The target is small ribosomal subunit protein bS20 from Alphaproteobacteria.

Target sequence: MANHKSAKKSIRQIQKRADVNKARKSRVKTYIKKVLEAIASGKNDDARKVLSEVQSEIDRGVTKGIFKKNTASRRISRLAARVKAMAA

Starting antibody Fv, numbered sequentially along each chain: VH: QVQLQQSGPRLVRPSQTLSLTCAISGDSISSSSDLWSWIRQSPSRGLEWLGRTYYKSRWYNDYAVSVKSRITVNPDTSRNQFTLQLNSVTPEDTALYYCARNNFSESSGLRKAFDYWGQGTLVTVSS VL: QSALTQPASVSGSPGQSITISCTGTSSDVEYLNYVNWYQQHPDKAPKVLLYEVSKRPSGVSSRFSGSKSGNTASLTISGLQAEDQADYHCSSPSIEPPFVFGGGTKLTVL

All structures and binding outcomes here are computed predictions, with no affinity measurement behind them.

Trial 1 makes the change VH Leu35Gln/Glu106Asp with VL Tyr34Leu/Pro93Val, and the predicted hold on the target is neither tighter nor looser. VH Gln35 replaces a packing contact against target Ser41 with a hydrogen bond to its backbone, while VH Asp106 only grazes target Lys43. VL Leu34 stays against target Glu37 but lacks the tyrosine's hydrogen bond to it and its contact with target Lys33. VL Val93 meets target Ala40, as the proline does. Gains and losses may cancel, and the starting design remains the baseline.

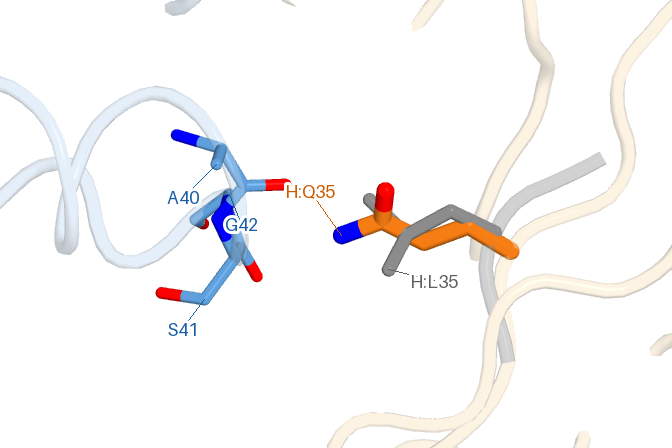
VH Leu35Gln, with the old side chain in gray, the new one in orange, and target Ala40, Ser41 and Gly42 in blue. The close-ups each come from a single predicted structure, whose polar contacts are dashed; the description keeps to bonds found in a majority of the models.

In trial 2, the binder bearing VH Lys112Phe outperforms the baseline in the prediction. The lysine, in CDR-H3, has no lasting contact with the target, whereas the phenylalanine lies against target Glu37 and Ala40, taking over the alanine from VH Arg111. These target residues sit a helical turn apart, and a ring probably suits the surface formed by the alanine methyl and the glutamate's aliphatic stem. VH Phe112 joins the baseline.

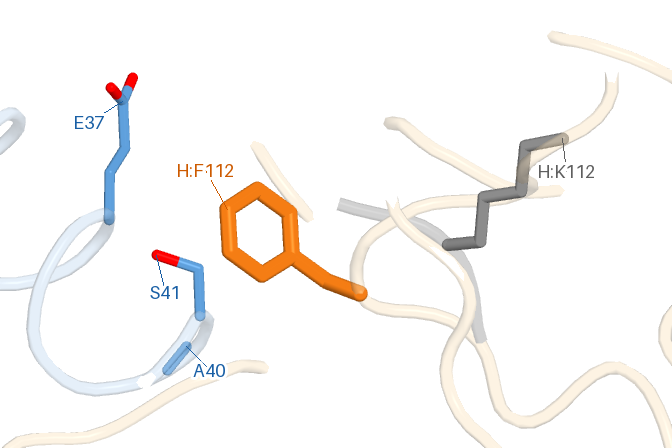
VH Lys112Phe beside target Glu37, Ala40 and Ser41.

With VH Tyr54Phe applied in trial 3, binding is predicted to be maintained. Either ring at this CDR-H2 position rests on target Gly42, a loop residue with no side chain to cover its backbone. The hydroxyl therefore seems to add little in this setting. The baseline keeps its tyrosine.

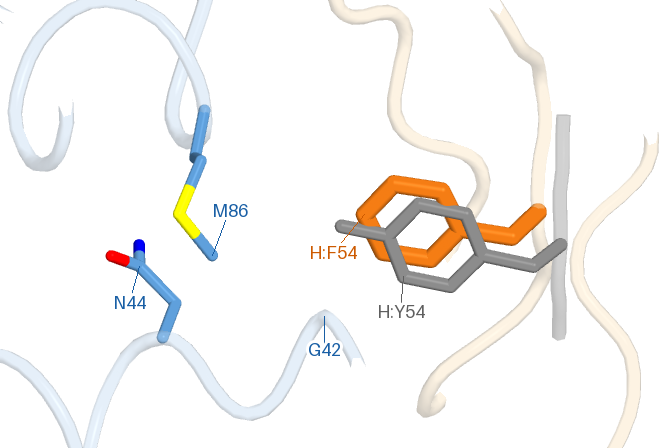
VH Tyr54Phe with target Gly42, Asn44 and Met86.

In trial 4, the swaps VH Leu35Tyr/Asp115Glu and VL Tyr31Asp/Pro97Thr sharply reduce predicted affinity. In the baseline, VH Leu35 touches target Ser41, VL Tyr31 lies along target Lys29 and Ile32, VL Pro97 skims target Arg82, and VH Asp115 has no regular partner on the target. The variant cannot be placed reliably, so there are no new contacts to read. Crowding by the larger side chain at VH 35 is conceivable, but the swaps cannot be separated, and all are dropped.

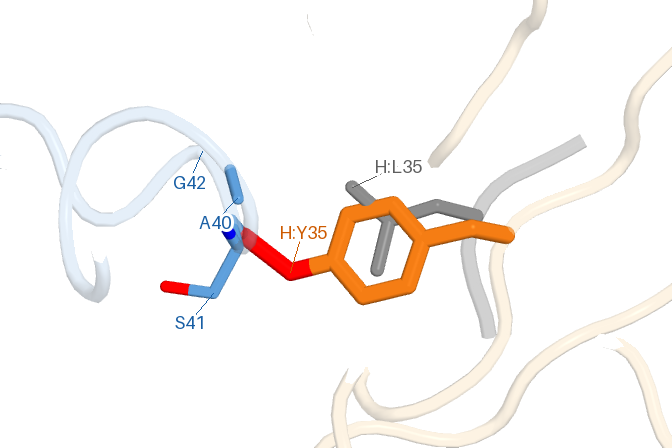
VH Leu35Tyr with target Ala40, Ser41 and Gly42.

VH Tyr60Gln, in trial 5, is worth a look because it impairs modelled binding. The CDR-H2 tyrosine leans on target Asn44, while the glutamine finds no stable partner. The binder also shifts: it picks up some contacts, but VL Asp28 loses its salt bridge to target Arg78, and VL Tyr31 leaves target Lys29 and Ile32. Nonpolar bulk at VH 60 may help seat the whole Fv, something a flexible amide would do poorly. The baseline stands.

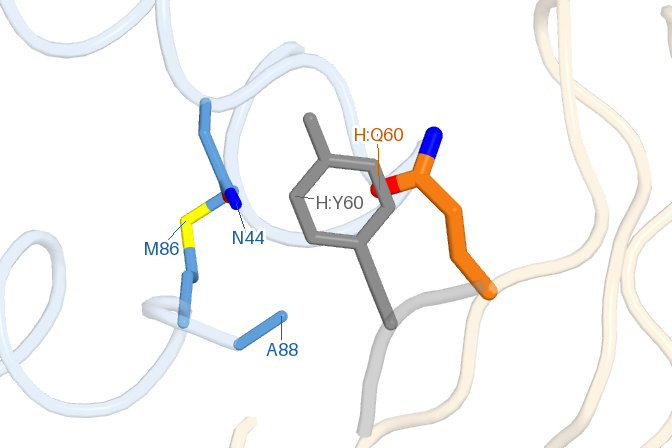
VH Tyr60Gln with target Asn44, Met86 and Ala88.

Trial 6 brings in VH Arg58Leu/Phe104His/Arg111Lys/Phe112Arg, and the computed hold is looser. VH His104 keeps the contact with target Ser41, VH 58 is unengaged before and after, and VH 111 loses only a marginal touch on target Glu37. VH Arg112 forms a salt bridge with that glutamate but no longer covers target Ala40. An exposed ion pair may be poor compensation for the ring, which would agree with trial 2, although the other swaps could contribute. None is kept.

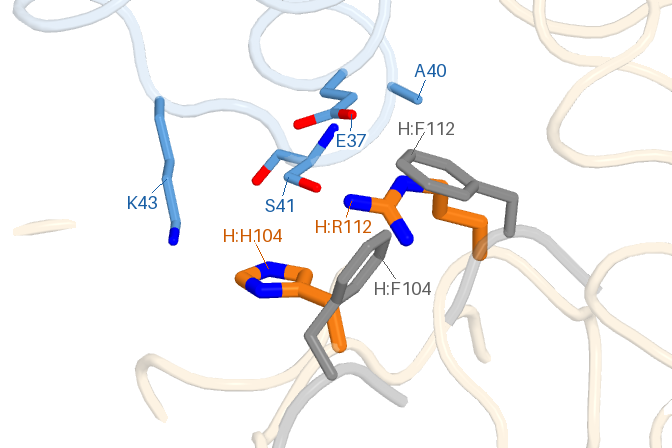
VH Phe104His/Phe112Arg with target Glu37, Ala40, Ser41 and Lys43.

The binder bearing VL Asp28Ala, in trial 7, is predicted to perform like the baseline. Shortening this CDR-L1 side chain removes the salt bridge to target Arg78, while VL Tyr31 gains a contact with target Leu36. Surface salt bridges often repay little more than the cost of taking their charges out of water, and this may be such a case. The aspartate stays.

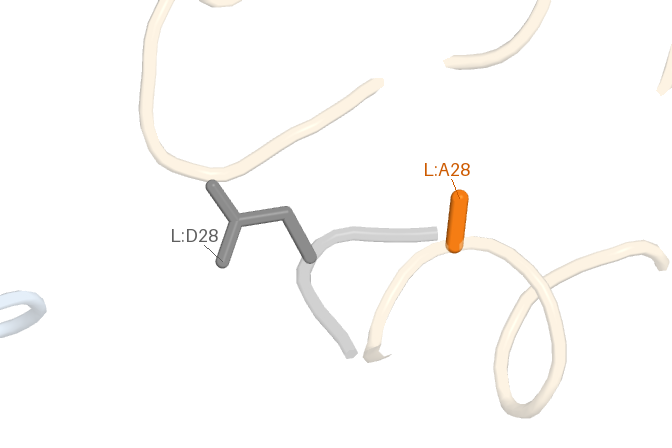
VL Asp28Ala, with the old binder laid onto the new pose and no target residue near enough to draw.

With VH Tyr54Phe/Tyr60Leu and VL Tyr31Asp/Phe99Arg applied in trial 8, binding is expected to stay about level. VH Phe54 still covers target Gly42, and VH Leu60 trades target Asn44 for the C-terminal Ala87 and Ala88. VL Asp31 gives up target Lys29 and Ile32 for a faint contact with Lys33, while VL Arg99 remains against target Ala40 and adds a hydrogen bond to its backbone. Since VL Tyr31Asp is tolerated here, it is unlikely to explain trial 4 alone, though compensation is possible. The baseline is unchanged.

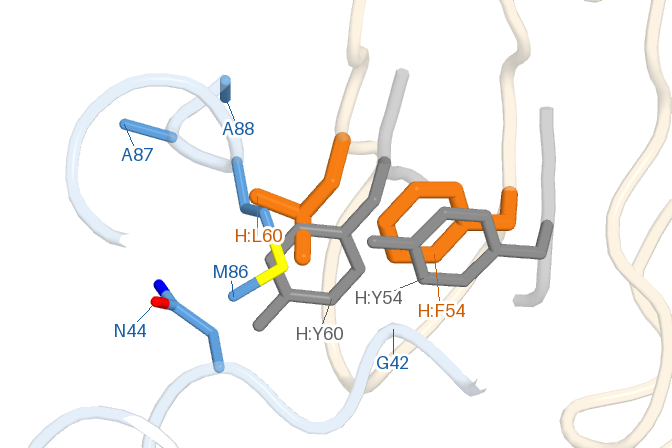
VH Tyr54Phe/Tyr60Leu with target Gly42, Asn44, Met86, Ala87 and Ala88.

In trial 9, the swaps VH Arg52Thr/Lys56Ile and VL Tyr34Phe/Glu96Asp greatly reduce computed affinity, leaving no trustworthy arrangement of the complex. In the baseline, VH Arg52 hydrogen-bonds to the backbone of target Ile39 and Ala40, and VH Lys56 brushes target Ser41 and Gly42. VL Tyr34 hydrogen-bonds to target Glu37, and VL Glu96 pairs with target Arg82. Arginine suits the free carbonyls at the end of a helix, and threonine probably cannot reach them. That makes VH Arg52Thr a suspect, though it is not isolated. The set is discarded.

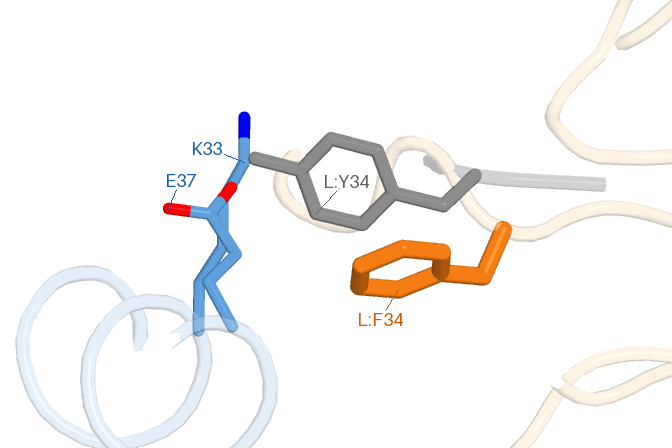
VL Tyr34Phe with target Lys33 and Glu37.

Trial 10, VH Tyr54Phe/Lys56Glu/Ser108Gly/Phe112Leu, deserves a look because it severely impairs predicted binding. Again the binder finds no convincing placement, so contacts cannot explain the loss. VH Tyr54Phe is neutral alone. The other swaps reverse a charge beside target Ser41 and Gly42, put a flexible glycine at a noncontacting CDR-H3 position, and remove the ring over target Glu37 and Ala40. Any of these could matter, and none goes forward.

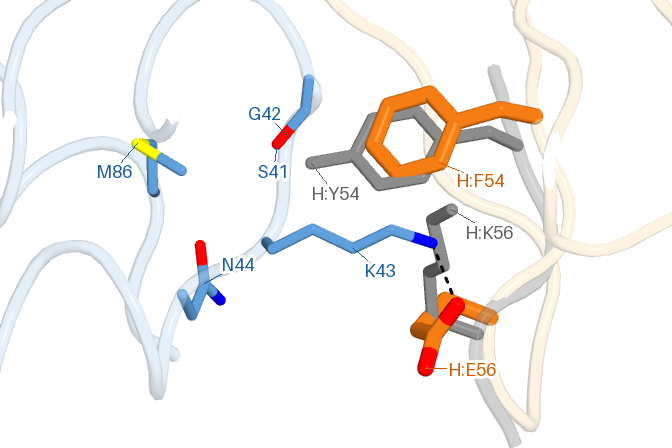
VH Tyr54Phe/Lys56Glu with target Ser41, Gly42, Lys43, Asn44 and Met86.

The change in trial 11 is VL Pro93Leu, and the predicted hold is tighter. The CDR-L3 proline hardly reaches target Ala40, whereas leucine sits against both that alanine and target Leu36. The longer side chain seems to fill space over a hydrophobic patch of the helix, where the shorter valine of trial 1 meets only the alanine. Elsewhere, VH Arg58 gains a hydrogen bond to the backbone of target Ala87. VL Leu93 enters the baseline.

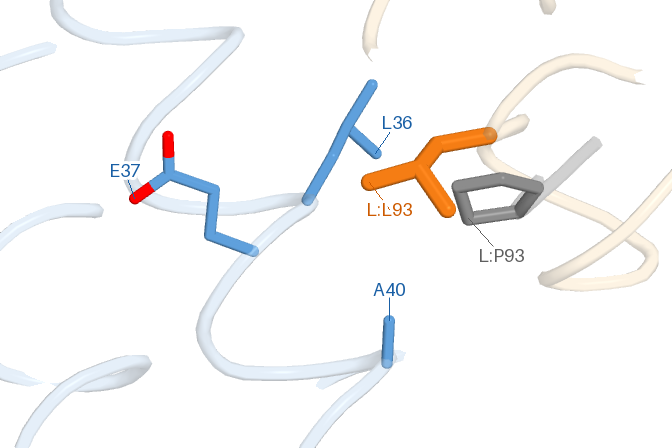
VL Pro93Leu with target Leu36, Glu37 and Ala40.

In trial 12, the binder bearing VH Arg111Lys and VL Tyr34Leu/Ile95Arg/Pro98Leu is computed to match the baseline. VL Ile95 lies against target Arg78 and Leu79; the arginine reaches target Leu36 and Leu79 but brings its positive charge near target Arg75. VL Leu98 exchanges target Arg82 for Ile39 and Ala40. VL Leu34 again forfeits the hydrogen bond to target Glu37, and VH 111 loses its slight contact there. New hydrophobic contacts may offset the repulsion, and the baseline is retained.

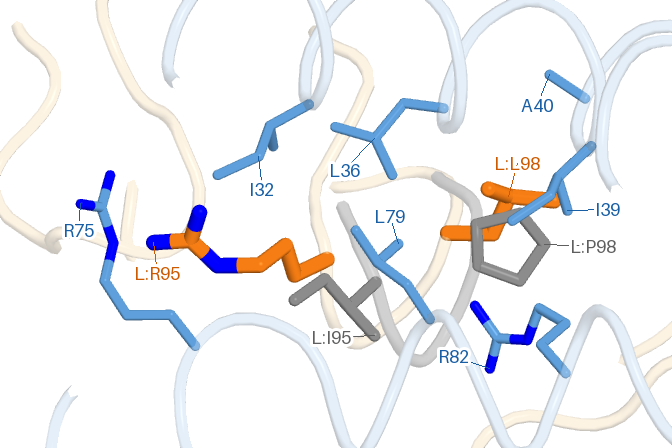
VL Ile95Arg/Pro98Leu with target residues including Leu36, Ile39, Ala40, Arg75, Leu79 and Arg82.

With VL Glu96Lys applied in trial 13, modelled binding is reduced. The CDR-L3 glutamate forms a salt bridge with target Arg82, while the lysine merely grazes target Ala85. VL Pro98 also loses target Arg82, and VH Lys56 and Arg58 let go of target Gly42 and Ala87. This basic stretch of helix apparently prefers an acid opposite it, although a charge reversal is a harsher test than the alanine of trial 7. The glutamate stays.

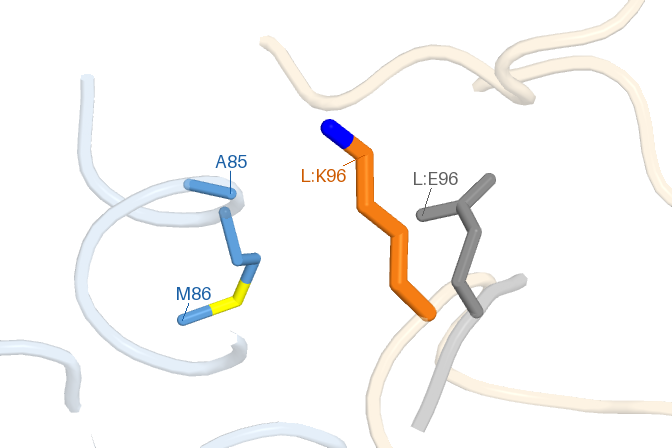
VL Glu96Lys with target Ala85 and Met86, the old binder laid onto the new pose.

In trial 14, the swaps VH Tyr60Phe and VL Tyr31Asn/Tyr34Lys/Phe99Tyr enhance predicted affinity. VH Tyr60 by now only skims target Met86, but the phenylalanine nestles among target Asn44, Met86 and Ala87, consistent with a preference for nonpolar bulk. VL Asn31 leaves target Lys29 and Ile32 and hydrogen-bonds through its own backbone to target Lys33. VL Lys34 keeps only the packing against target Glu37, without a salt bridge, and VL Tyr99 stays on target Ala40. VH Tyr54 also gains a hydrogen bond to target Asn44. No single swap can take the credit, and all pass into the baseline.

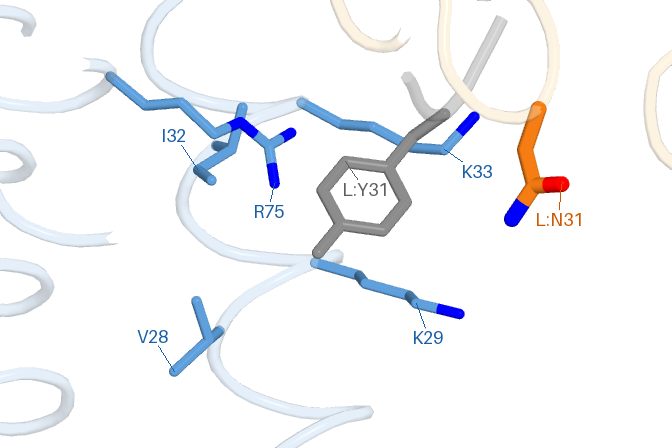
VL Tyr31Asn with target Val28, Lys29, Ile32, Lys33 and Arg75.

VH Arg58His, in trial 15, is worth noting because it does not move predicted binding. The CDR-H2 arginine's hydrogen bond to the backbone of target Ala87 gives way to a histidine contact with target Ala88. At the very end of the target chain, these interactions may be of similarly modest value. The arginine is kept.

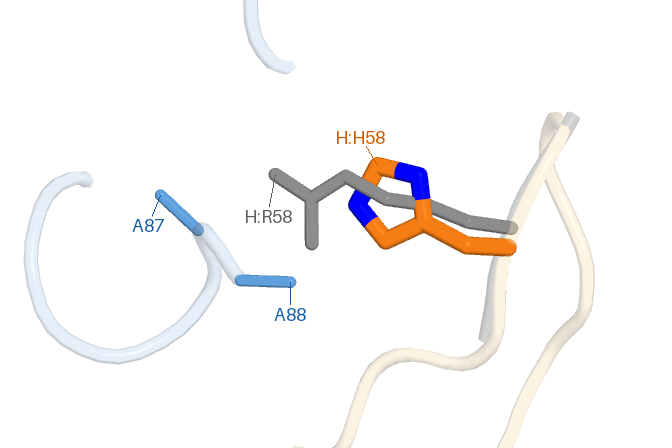
VH Arg58His with target Ala87 and Ala88.

The best design overall is that of trial 14, carrying VH Tyr60Phe/Lys112Phe and VL Tyr31Asn/Tyr34Lys/Pro93Leu/Phe99Tyr. It is predicted to bind far better than the start, with moderate confidence in the modelled interface.

Final sequence: VH: QVQLQQSGPRLVRPSQTLSLTCAISGDSISSSSDLWSWIRQSPSRGLEWLGRTYYKSRWFNDYAVSVKSRITVNPDTSRNQFTLQLNSVTPEDTALYYCARNNFSESSGLRFAFDYWGQGTLVTVSS VL: QSALTQPASVSGSPGQSITISCTGTSSDVENLNKVNWYQQHPDKAPKVLLYEVSKRPSGVSSRFSGSKSGNTASLTISGLQAEDQADYHCSSLSIEPPYVFGGGTKLTVL

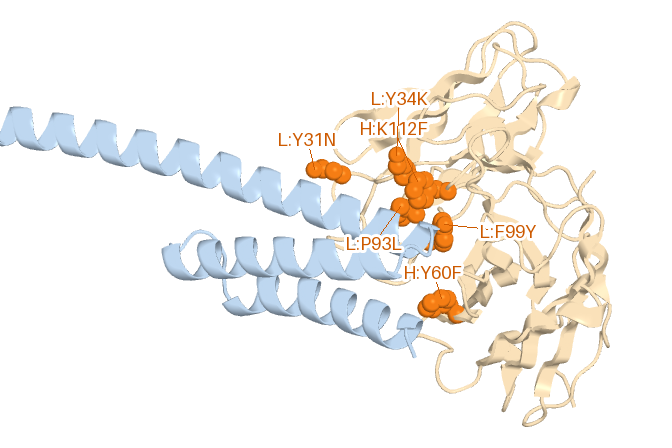
The whole final complex, with the target pale blue, the binder pale orange, and side chains that differ from the start as orange spheres.

The predictions favor, most clearly, hydrophobic cover over target Leu36, Glu37 and Ala40. Phenylalanine at VH 112 and leucine at VL 93 supply it, and each is supported by a single swap. They also favor a nonpolar side chain at VH 60, near target Asn44 and the C terminus, and an acid at VL 96 facing target Arg82. VH Arg52, bonded to the backbone of target Ile39 and Ala40, looks worth preserving, though it is never changed alone. Either tyrosine or phenylalanine serves at VH 54 over target Gly42, and there is latitude at VH 58 and VL 28.

The swaps to avoid are glutamine at VH 60, lysine at VL 96 and, probably, any basic residue in place of the ring at VH 112. The largest predicted losses come from combined swaps that include VH 35, 52 or 56, around the target's Ser41 and Gly42, so that region calls for caution even though no single cause is established.